# Nanobody mutations at the surface of ClpS

The target is the ATP-dependent Clp protease adapter protein ClpS from Hyphomicrobiales.

Target sequence: MVGETMADKTIVKPDTTTKTKTAPKTKRPPLYKVILLNDDYTPREFVVLVLKAVFRMGEETANRVMMTAHRRGACVIAVYTRDVAETKAKEATELGKSKGYPLFFTTEPEE

Starting nanobody, numbered sequentially along the chain: QVQLQESGGGLVQAGGSLRLSCAASGNIISRYTNGWYRQAPGKEREFVAAINYLGITQYADSVKGRFTISRDNAKNTVYLQMNSLKPEDTAVYYCASLARGYWGQGTQVTVSS

Folding the sequences together gives this model.
């Protein structure tokens, strides 16, 4: 058998590899980014506080995220399943709203 | 690579209106968070408005009630309707796809007294 190589019989493979020849049959839930937007009005220390409280960031990481959003306009801060991402983004945004700030955490699909 | 192209800028008297458009070369307006930033001479770029895939919007306090962000997913375009314009709204306005890092080249808006 000098040809090749059609995938139709050859290397008959163990069941453990069968699924790699076709599209995956299982689906993972789609993941969603949570994104902090820069707004120029919310105090920096409040942004850091929200990042620590809602997203459990350490102080240094929270400061880097806040400064990245300032410099680039936005920073992706976390990835979750859809319901978790939307819930946390809403919770964080509402904390800003409760203080009269335009703080905005948004979501979008990762893919 | 996605390109963003702004249009609709120009010179307008205070109290007037302009509508900016941002056309995307890829299918990103319906999927992602897109928005507008502006930069006046000698100042840092500042946030103006954003709209996400759910249609949820946010505005800078300085433009709330005067500006409206919207989109047309079929045209892959984001809009900024600017009413009651003030001289302090004078700036270059940039369209952006925020987490994707895509930015347009900007369109000048000049509001004269």
């Amino acid at each position: 058998m000098v040809g090749e190589t059609m995938a139709d019989k050859t290397i008959v493979k163990p069941d453990t590899t069968t699924k790699t020849k076709t599209a995956p049959k299982t689906k993972r839930p789609p993941l969603y980014k949570v994104i902090l937007l820069n707004d120029d009005y919310t105090p920096r220390e409040f942004v850091v506080l929200v990042l620590k409280a809602v997203f459990r960031m350490g102080e240094e990481t929270a400061n880097r995220v806040m400064m990245t959003a300032h410099r680039r306009g936005a920073c992706v801060i976390a990835v979750y399943t859809r319901d978790v991402a939307e819930t946390k983004a809403k919770e964080a945004t509402e904390l800003g709203k409760s203080k009269g700030y335009p703080l905005f955490f948004t979501t979008e699909p990762e893919e | 690579q996605v390109q963003l192209q702004e249009s609709g800028g120009g010179l307008v008297q205070a109290g007037g209106s302009l509508r900016l458009s941002c056309a995307a070369s890829g299918n990103i307006i319906s999927r992602y968070t897109n928005g507008w930033y502006r930069q006046a001479p000698g100042k840092e770029r500042e946030f103006v408005a954003a709209i996400n895939y759910l249609g949820i919007t946010q505005y800078a306090d300085s433009v709330k009630g005067r500006f409206t962000i919207s989109r047309d997913n079929a045209k892959n375009t984001v809009y900024l309707q600017m009413n009651s314009l003030k001289p302090e709204d004078t700036a270059v306005y940039y369209c952006a796809s925020l987490a994707r890092g895509y930015w347009g080249q900007g369109t000048q808006v000049t509001v004269s007294s």

However plausible they look, all structures and binding effects here are computed predictions, not measurements.

## CDR1 and CDR2 along the target's strand

What does T33I do? The binder's Thr33, in CDR1, packs and hydrogen-bonds against the target's Thr106, with further hydrogen bonds to Thr107 and Glu108.

Prediction: The mutation is expected to hurt badly, and the complex cannot be modelled reliably. Isoleucine keeps threonine's branching but adds bulk and lacks the hydroxyl, which probably matters against this polar strand.

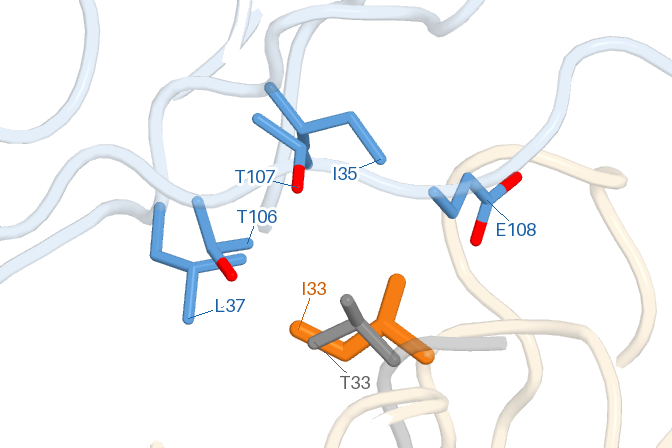
T33I beside the target's Thr106, Thr107 and Glu108, with the old side chain gray, the new one orange and target residues blue. In every panel, a dashed line is a polar contact in that particular model; the text follows the consensus of the predictions, so the two can differ.

How does N52K fare? The binder's Asn52, in CDR2, also hydrogen-bonds to the target's Thr106.

Prediction: This candidate is expected to hurt greatly and has no dependable binding arrangement. A long, charged lysine may be unable to replace a compact amide's hydrogen bond.

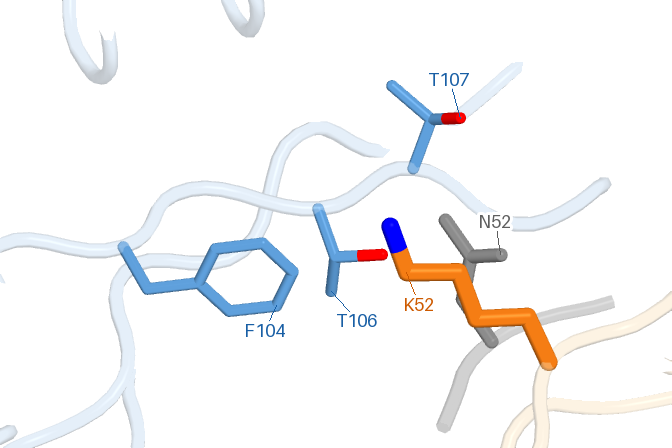
N52K near the target's Phe104, Thr106 and Thr107.

What about N52S, which offers the target's Thr106 a hydroxyl in place of that amide?

Prediction: Serine too is expected to hurt severely, leaving the binder's placement uncertain. Since longer and shorter polar residues both fare poorly, asparagine's particular reach and geometry seem important.

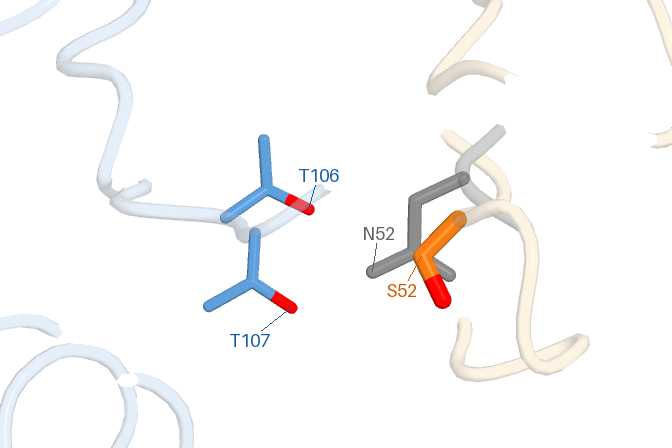
N52S near the target's Thr106 and Thr107.

What follows from T33D+Y53G? The binder's Thr33 bonds to the Thr106–Glu108 strand, while its Tyr53, in CDR2, hydrogen-bonds to the target's Glu86 and packs against target residues Tyr32, Thr107, Glu108 and Pro109.

Prediction: The pair is expected to hurt a great deal, and no trustworthy complex emerges. Aspartate may repel Glu108, and glycine removes a broad aromatic surface, but their effects cannot be separated.

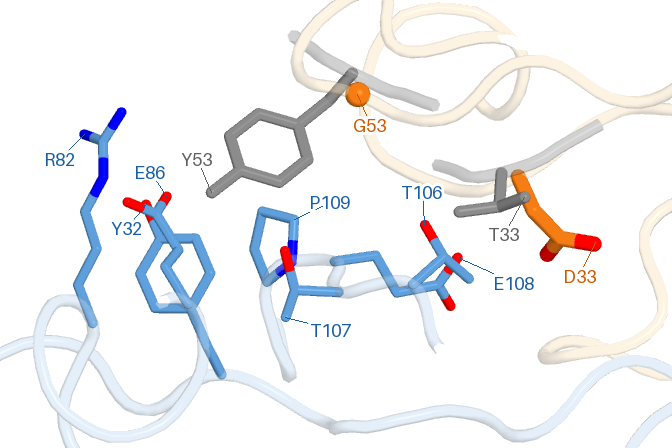
T33D+Y53G laid onto the parent's pose, near the target's Tyr32, Glu86 and Thr106–Pro109.

Does L54I change anything? The binder's Leu54, in CDR2, only grazes the target's helical residues Arg82 and Glu86.

Prediction: It is expected to hurt. Ile54 still brushes Glu86, but the binder loses Arg31's hydrogen bond to the target's Glu111 and Phe47's packing on the target's Asp39. Branching nearer the backbone may shift the loop.

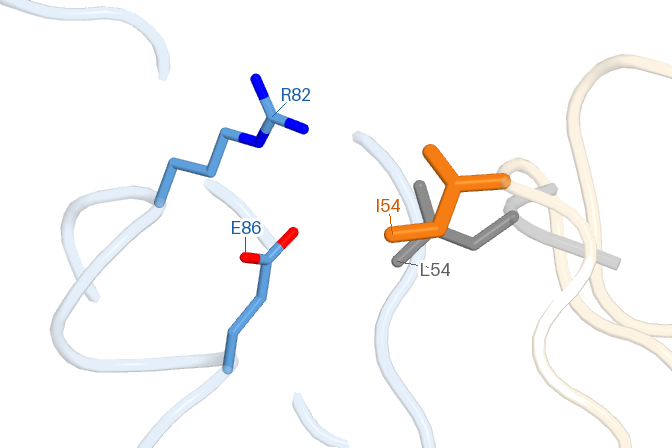
L54I beside the target's Arg82 and Glu86.

## The hydrophobic patch and CDR3

What is the effect of Q58M? The binder's Gln58, in CDR2, packs on the target's Pro102 and Phe104 and hydrogen-bonds to the Pro102 backbone.

Prediction: Q58M is expected to help, and the candidate becomes the parent sequence. Met58 gives up the hydrogen bond and packs on Phe104 and Thr106. The binder's Thr33 trades its bond to Thr106 for another to Glu108, and its Phe47 and Ile56 lose some packing. A flexible, unbranched, nonpolar chain probably suits the Phe104 ring better than an amide does.

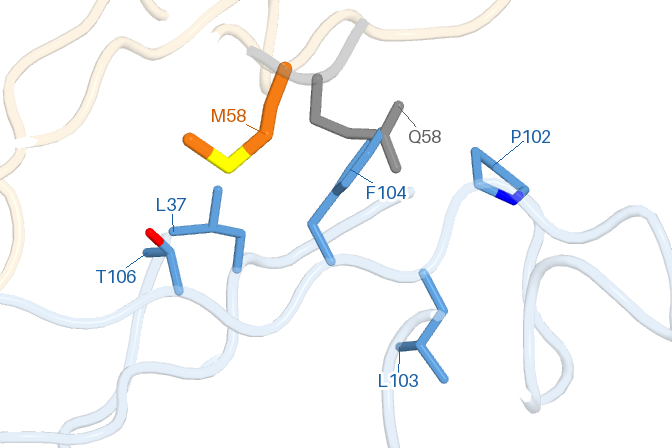
Q58M among the target's Leu37, Pro102, Phe104 and Thr106.

How does A99H perform? The binder's Ala99, in CDR3, rests against the target's Ile35.

Prediction: On this parent sequence it is expected to hurt sharply, with no reliable placement of the binder. The imidazole ring may need more room than the surrounding residues allow.

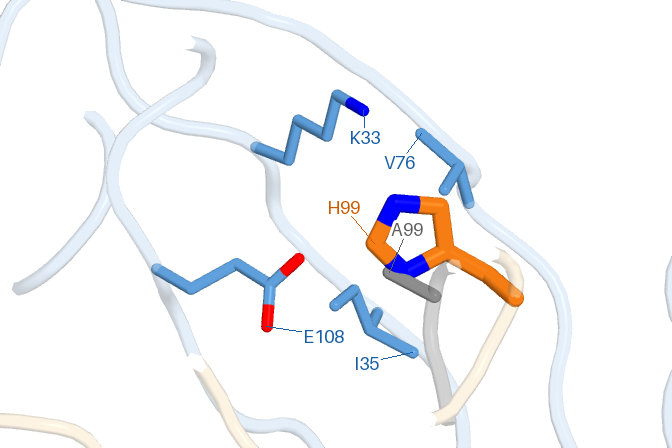
A99H near the target's Lys33, Ile35, Val76 and Glu108.

And L98V, next door? The binder's Leu98 packs against the target's Ala74.

Prediction: Valine is expected to help, so it joins Met58 in the parent sequence. Val98 still packs on Ala74, while the binder's Thr33 loses its recently gained bond to Glu108. A smaller hydrophobic residue may fit more comfortably, though the contacts show no obvious gain.

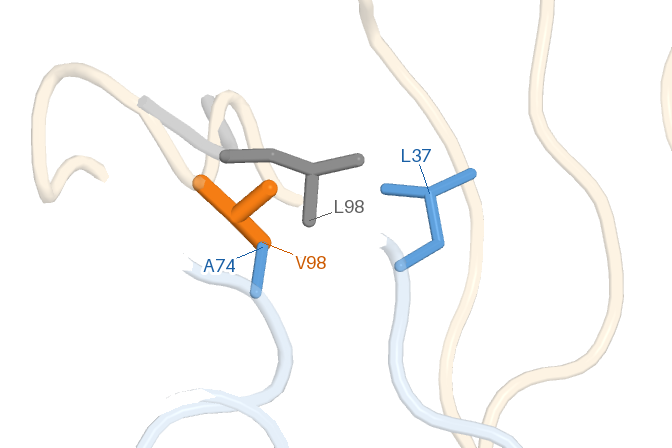
L98V beside the target's Leu37 and Ala74.

What happens with A50P+A99H? In the parent sequence, the binder's Ala50, in CDR2, hardly reaches the target's Leu37, and its Ala99 packs on the target's Ile35.

Prediction: Together they are expected to help, and both are carried forward. Pro50 packs on Leu37 and Phe104, while His99 keeps the Ile35 contact and hydrogen-bonds to the target's Lys33. The binder's Thr33 regains its bond to Thr106, although its Tyr37 loses contact with the target's Gly73.

Proline plausibly fills hydrophobic space that alanine leaves open. Histidine's earlier result came alongside Ala50 and Leu98, so its effect appears to depend on context, and neither mutation can take sole credit.

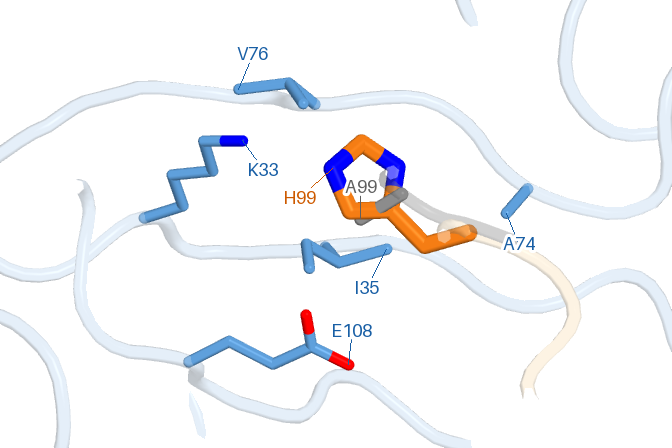
The A99H mutation of the pair, near the target's Lys33, Ile35, Val76 and Glu108.

What does R100N bring? The binder's Arg100, in CDR3, now forms a salt bridge with the target's Glu108 and hydrogen-bonds to the Pro109 backbone, but lies near the like-charged Lys33.

Prediction: It is expected to hurt heavily. Asn100 makes no lasting contact with the target, and the binder's Thr33 loses its backbone bond to Glu108. Arginine's reach and hydrogen bonding apparently outweigh any repulsion from Lys33.

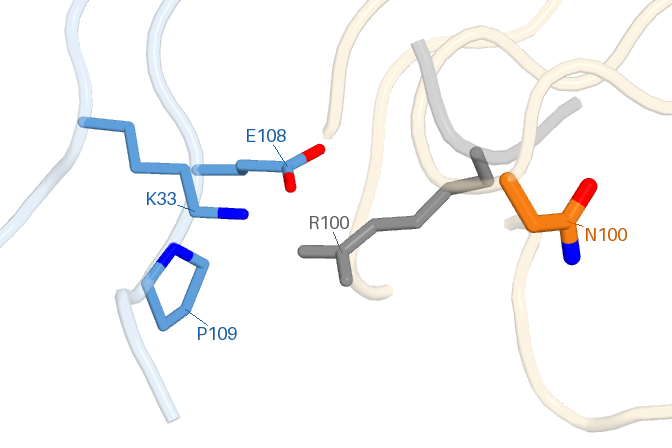
R100N near the target's Lys33, Glu108 and Pro109.

Where does M58I lead? The binder's Met58 currently packs on the target's Pro102 and Phe104.

Prediction: Isoleucine is expected to hurt, even though it keeps both contacts and adds the target's Thr93. A hydrogen bond to the target's Tyr41 passes from the binder's Ser62 to its Glu46. Hydrophobicity alone seems insufficient, and methionine's flexibility may give the better fit.

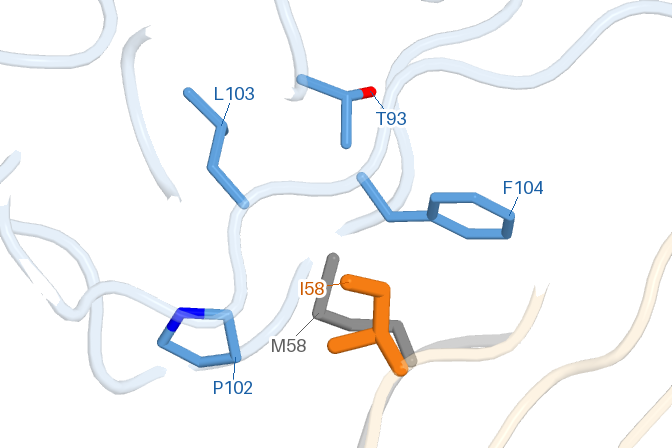
M58I among the target's Thr93, Pro102, Leu103 and Phe104.

## Around Thr106 and Glu108

How does the interface respond to T33A? The binder's Thr33 packs and hydrogen-bonds against the target's Thr106, and its backbone bonds to Glu108.

Prediction: Alanine is expected to hurt considerably. It still packs on Thr106 but makes neither hydrogen bond, which suggests that threonine does more than fill space.

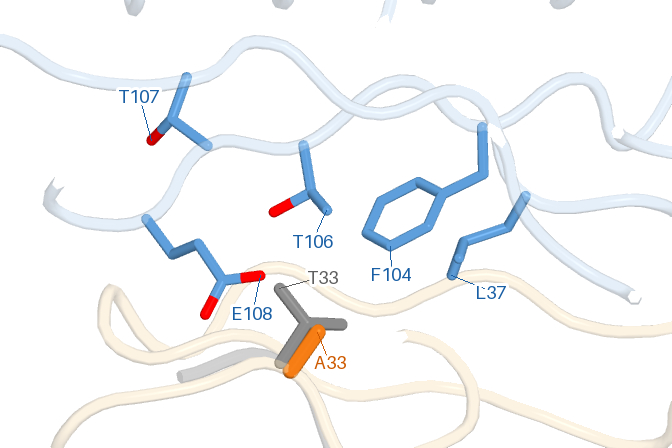
T33A near the target's Phe104, Thr106, Thr107 and Glu108.

What comes of Y32N? The binder's Tyr32, in CDR1, lies against the target's Glu108 and Pro109.

Prediction: This mutation is expected to hurt. Asn32 keeps the Glu108 contact but not Pro109. Aromatic rings pack well against proline, and a small amide probably cannot cover the same surface.

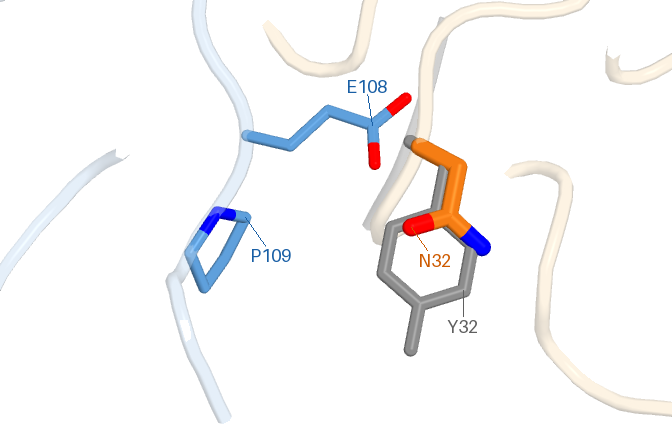
Y32N beside the target's Glu108 and Pro109.

What about V98E? In the parent sequence, the binder's Val98 now packs on the target's Gly73.

Prediction: Glutamate is expected to hurt markedly. It loses that packing and only skims the target's Glu108. A negative charge is probably ill suited to a spot near nonpolar Ile35, Leu37 and Ala74, with another carboxylate close by.

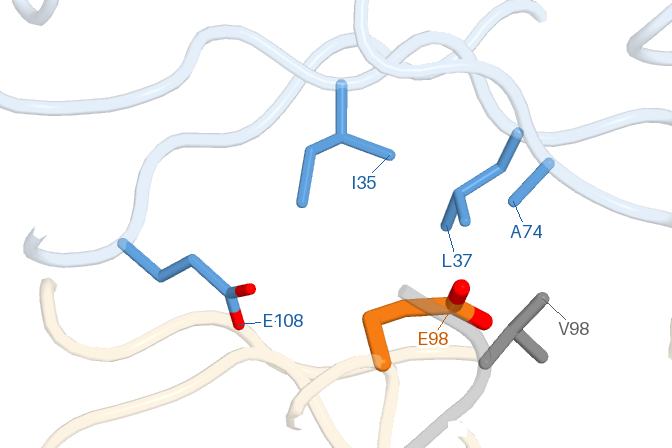
V98E with the parent laid onto the new pose, near the target's Ile35, Leu37, Ala74 and Glu108.

How does T33N compare? It puts an amide where the binder's threonine meets the target's Thr106 and Glu108.

Prediction: It is expected to hurt badly. Asn33 keeps threonine's contacts and adds hydrogen bonds to Thr107 and Glu108, while the binder's Ala60 and Ser62 lose hold of the target's Tyr41. The local contacts do not explain so large a drop, but all the substitutions tried here suggest a need for threonine's combination of compact shape and hydroxyl.

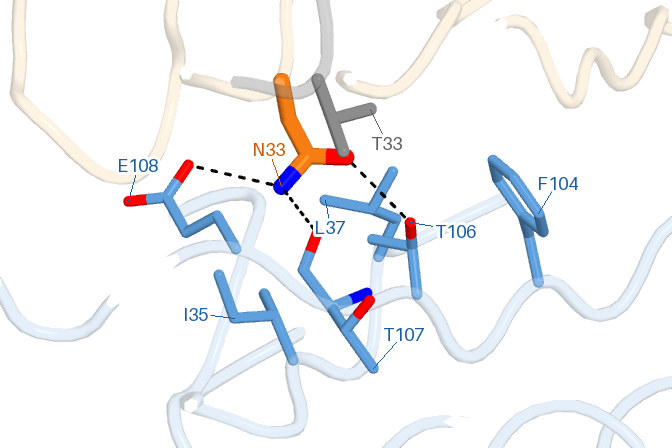
T33N near the target's Phe104, Thr106, Thr107 and Glu108.

What does R31D+R100L do? The binder's Arg31, in CDR1, hydrogen-bonds to the backbone of the target's Glu111, and its Arg100 engages Glu108 and Pro109.

Prediction: The combination is expected to hurt. Asp31 makes only glancing contact with Glu108 and Pro109, as does Leu100 with Glu108. Replacing two positive side chains and adding a negative one probably suits this acidic stretch poorly, though the blame cannot be apportioned.

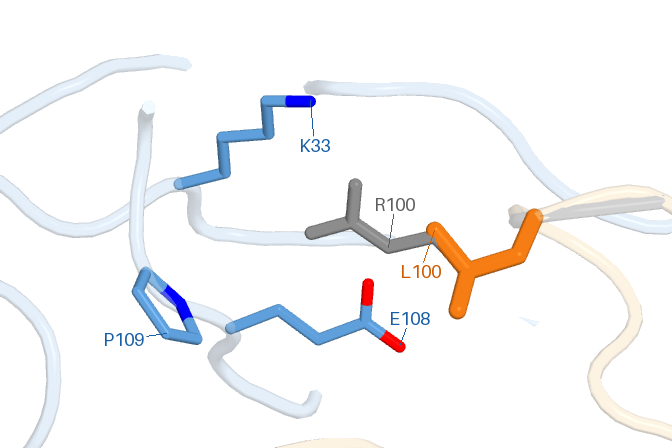
The R100L mutation of the pair, near the target's Lys33, Glu108 and Pro109.

How does R31K+Y53S turn out? The binder's Arg31 bonds to the target's Glu111 backbone, while its Tyr53 packs on the target's Tyr32 and both packs and hydrogen-bonds with Glu86 and Thr107.

Prediction: The pair is expected to make little difference, and the parent sequence stays. Lys31 packs on Pro109, Ser53 scarcely reaches Thr107, and the binder's Arg100 loses its salt bridge, while its Asn52 gains packing on Phe104. The contacts do not explain why these losses cost so little.

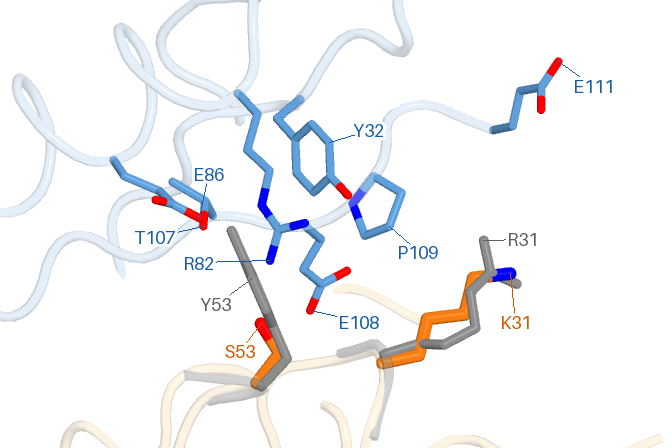
R31K+Y53S near the target's Tyr32, Glu86, Thr107, Pro109 and Glu111.

## The whole interface

The best design carries A50P+Q58M+L98V+A99H. It is predicted to bind far better than the starting nanobody, with a confidently modelled interface.

Final sequence: QVQLQESGGGLVQAGGSLRLSCAASGNIISRYTNGWYRQAPGKEREFVAPINYLGITMYADSVKGRFTISRDNAKNTVYLQMNSLKPEDTAVYYCASVHRGYWGQGTQVTVSS

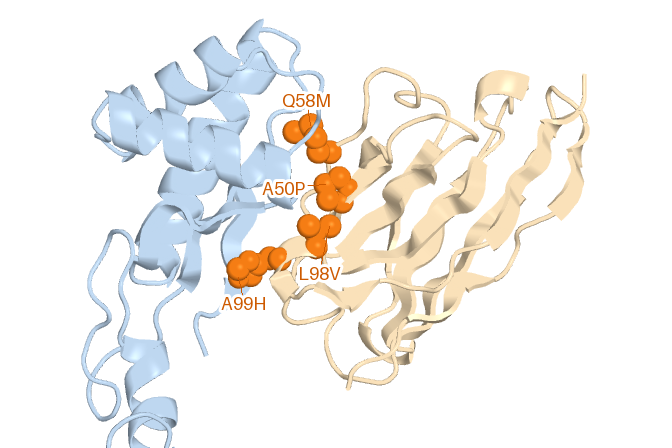
The final complex, with the target pale blue, the binder pale orange and the side chains that differ from the start as orange spheres.

Against the target's Thr106–Pro109 stretch, the predictions favor precisely sized polar residues: the binder's Thr33 and Asn52 bonding to Thr106, flanked by aromatic Tyr32 and long, positive Arg100. Against the target's Leu37, Pro102 and Phe104, they favor nonpolar packing from flexible Met58 and from Pro50. In CDR3 they favor compact Val98, with His99 meeting the target's Lys33 and Ile35, though histidine is favored only alongside Pro50 and Val98.

The predictions argue against replacing the binder's Thr33, Asn52 or Arg100, against isoleucine at positions 54 and 58, and against a negative charge at 98. Positions 31 and 53 appear more tolerant, at least as a lysine and serine pair. Throughout, a side chain's fit seems to count for more than how many contacts it makes.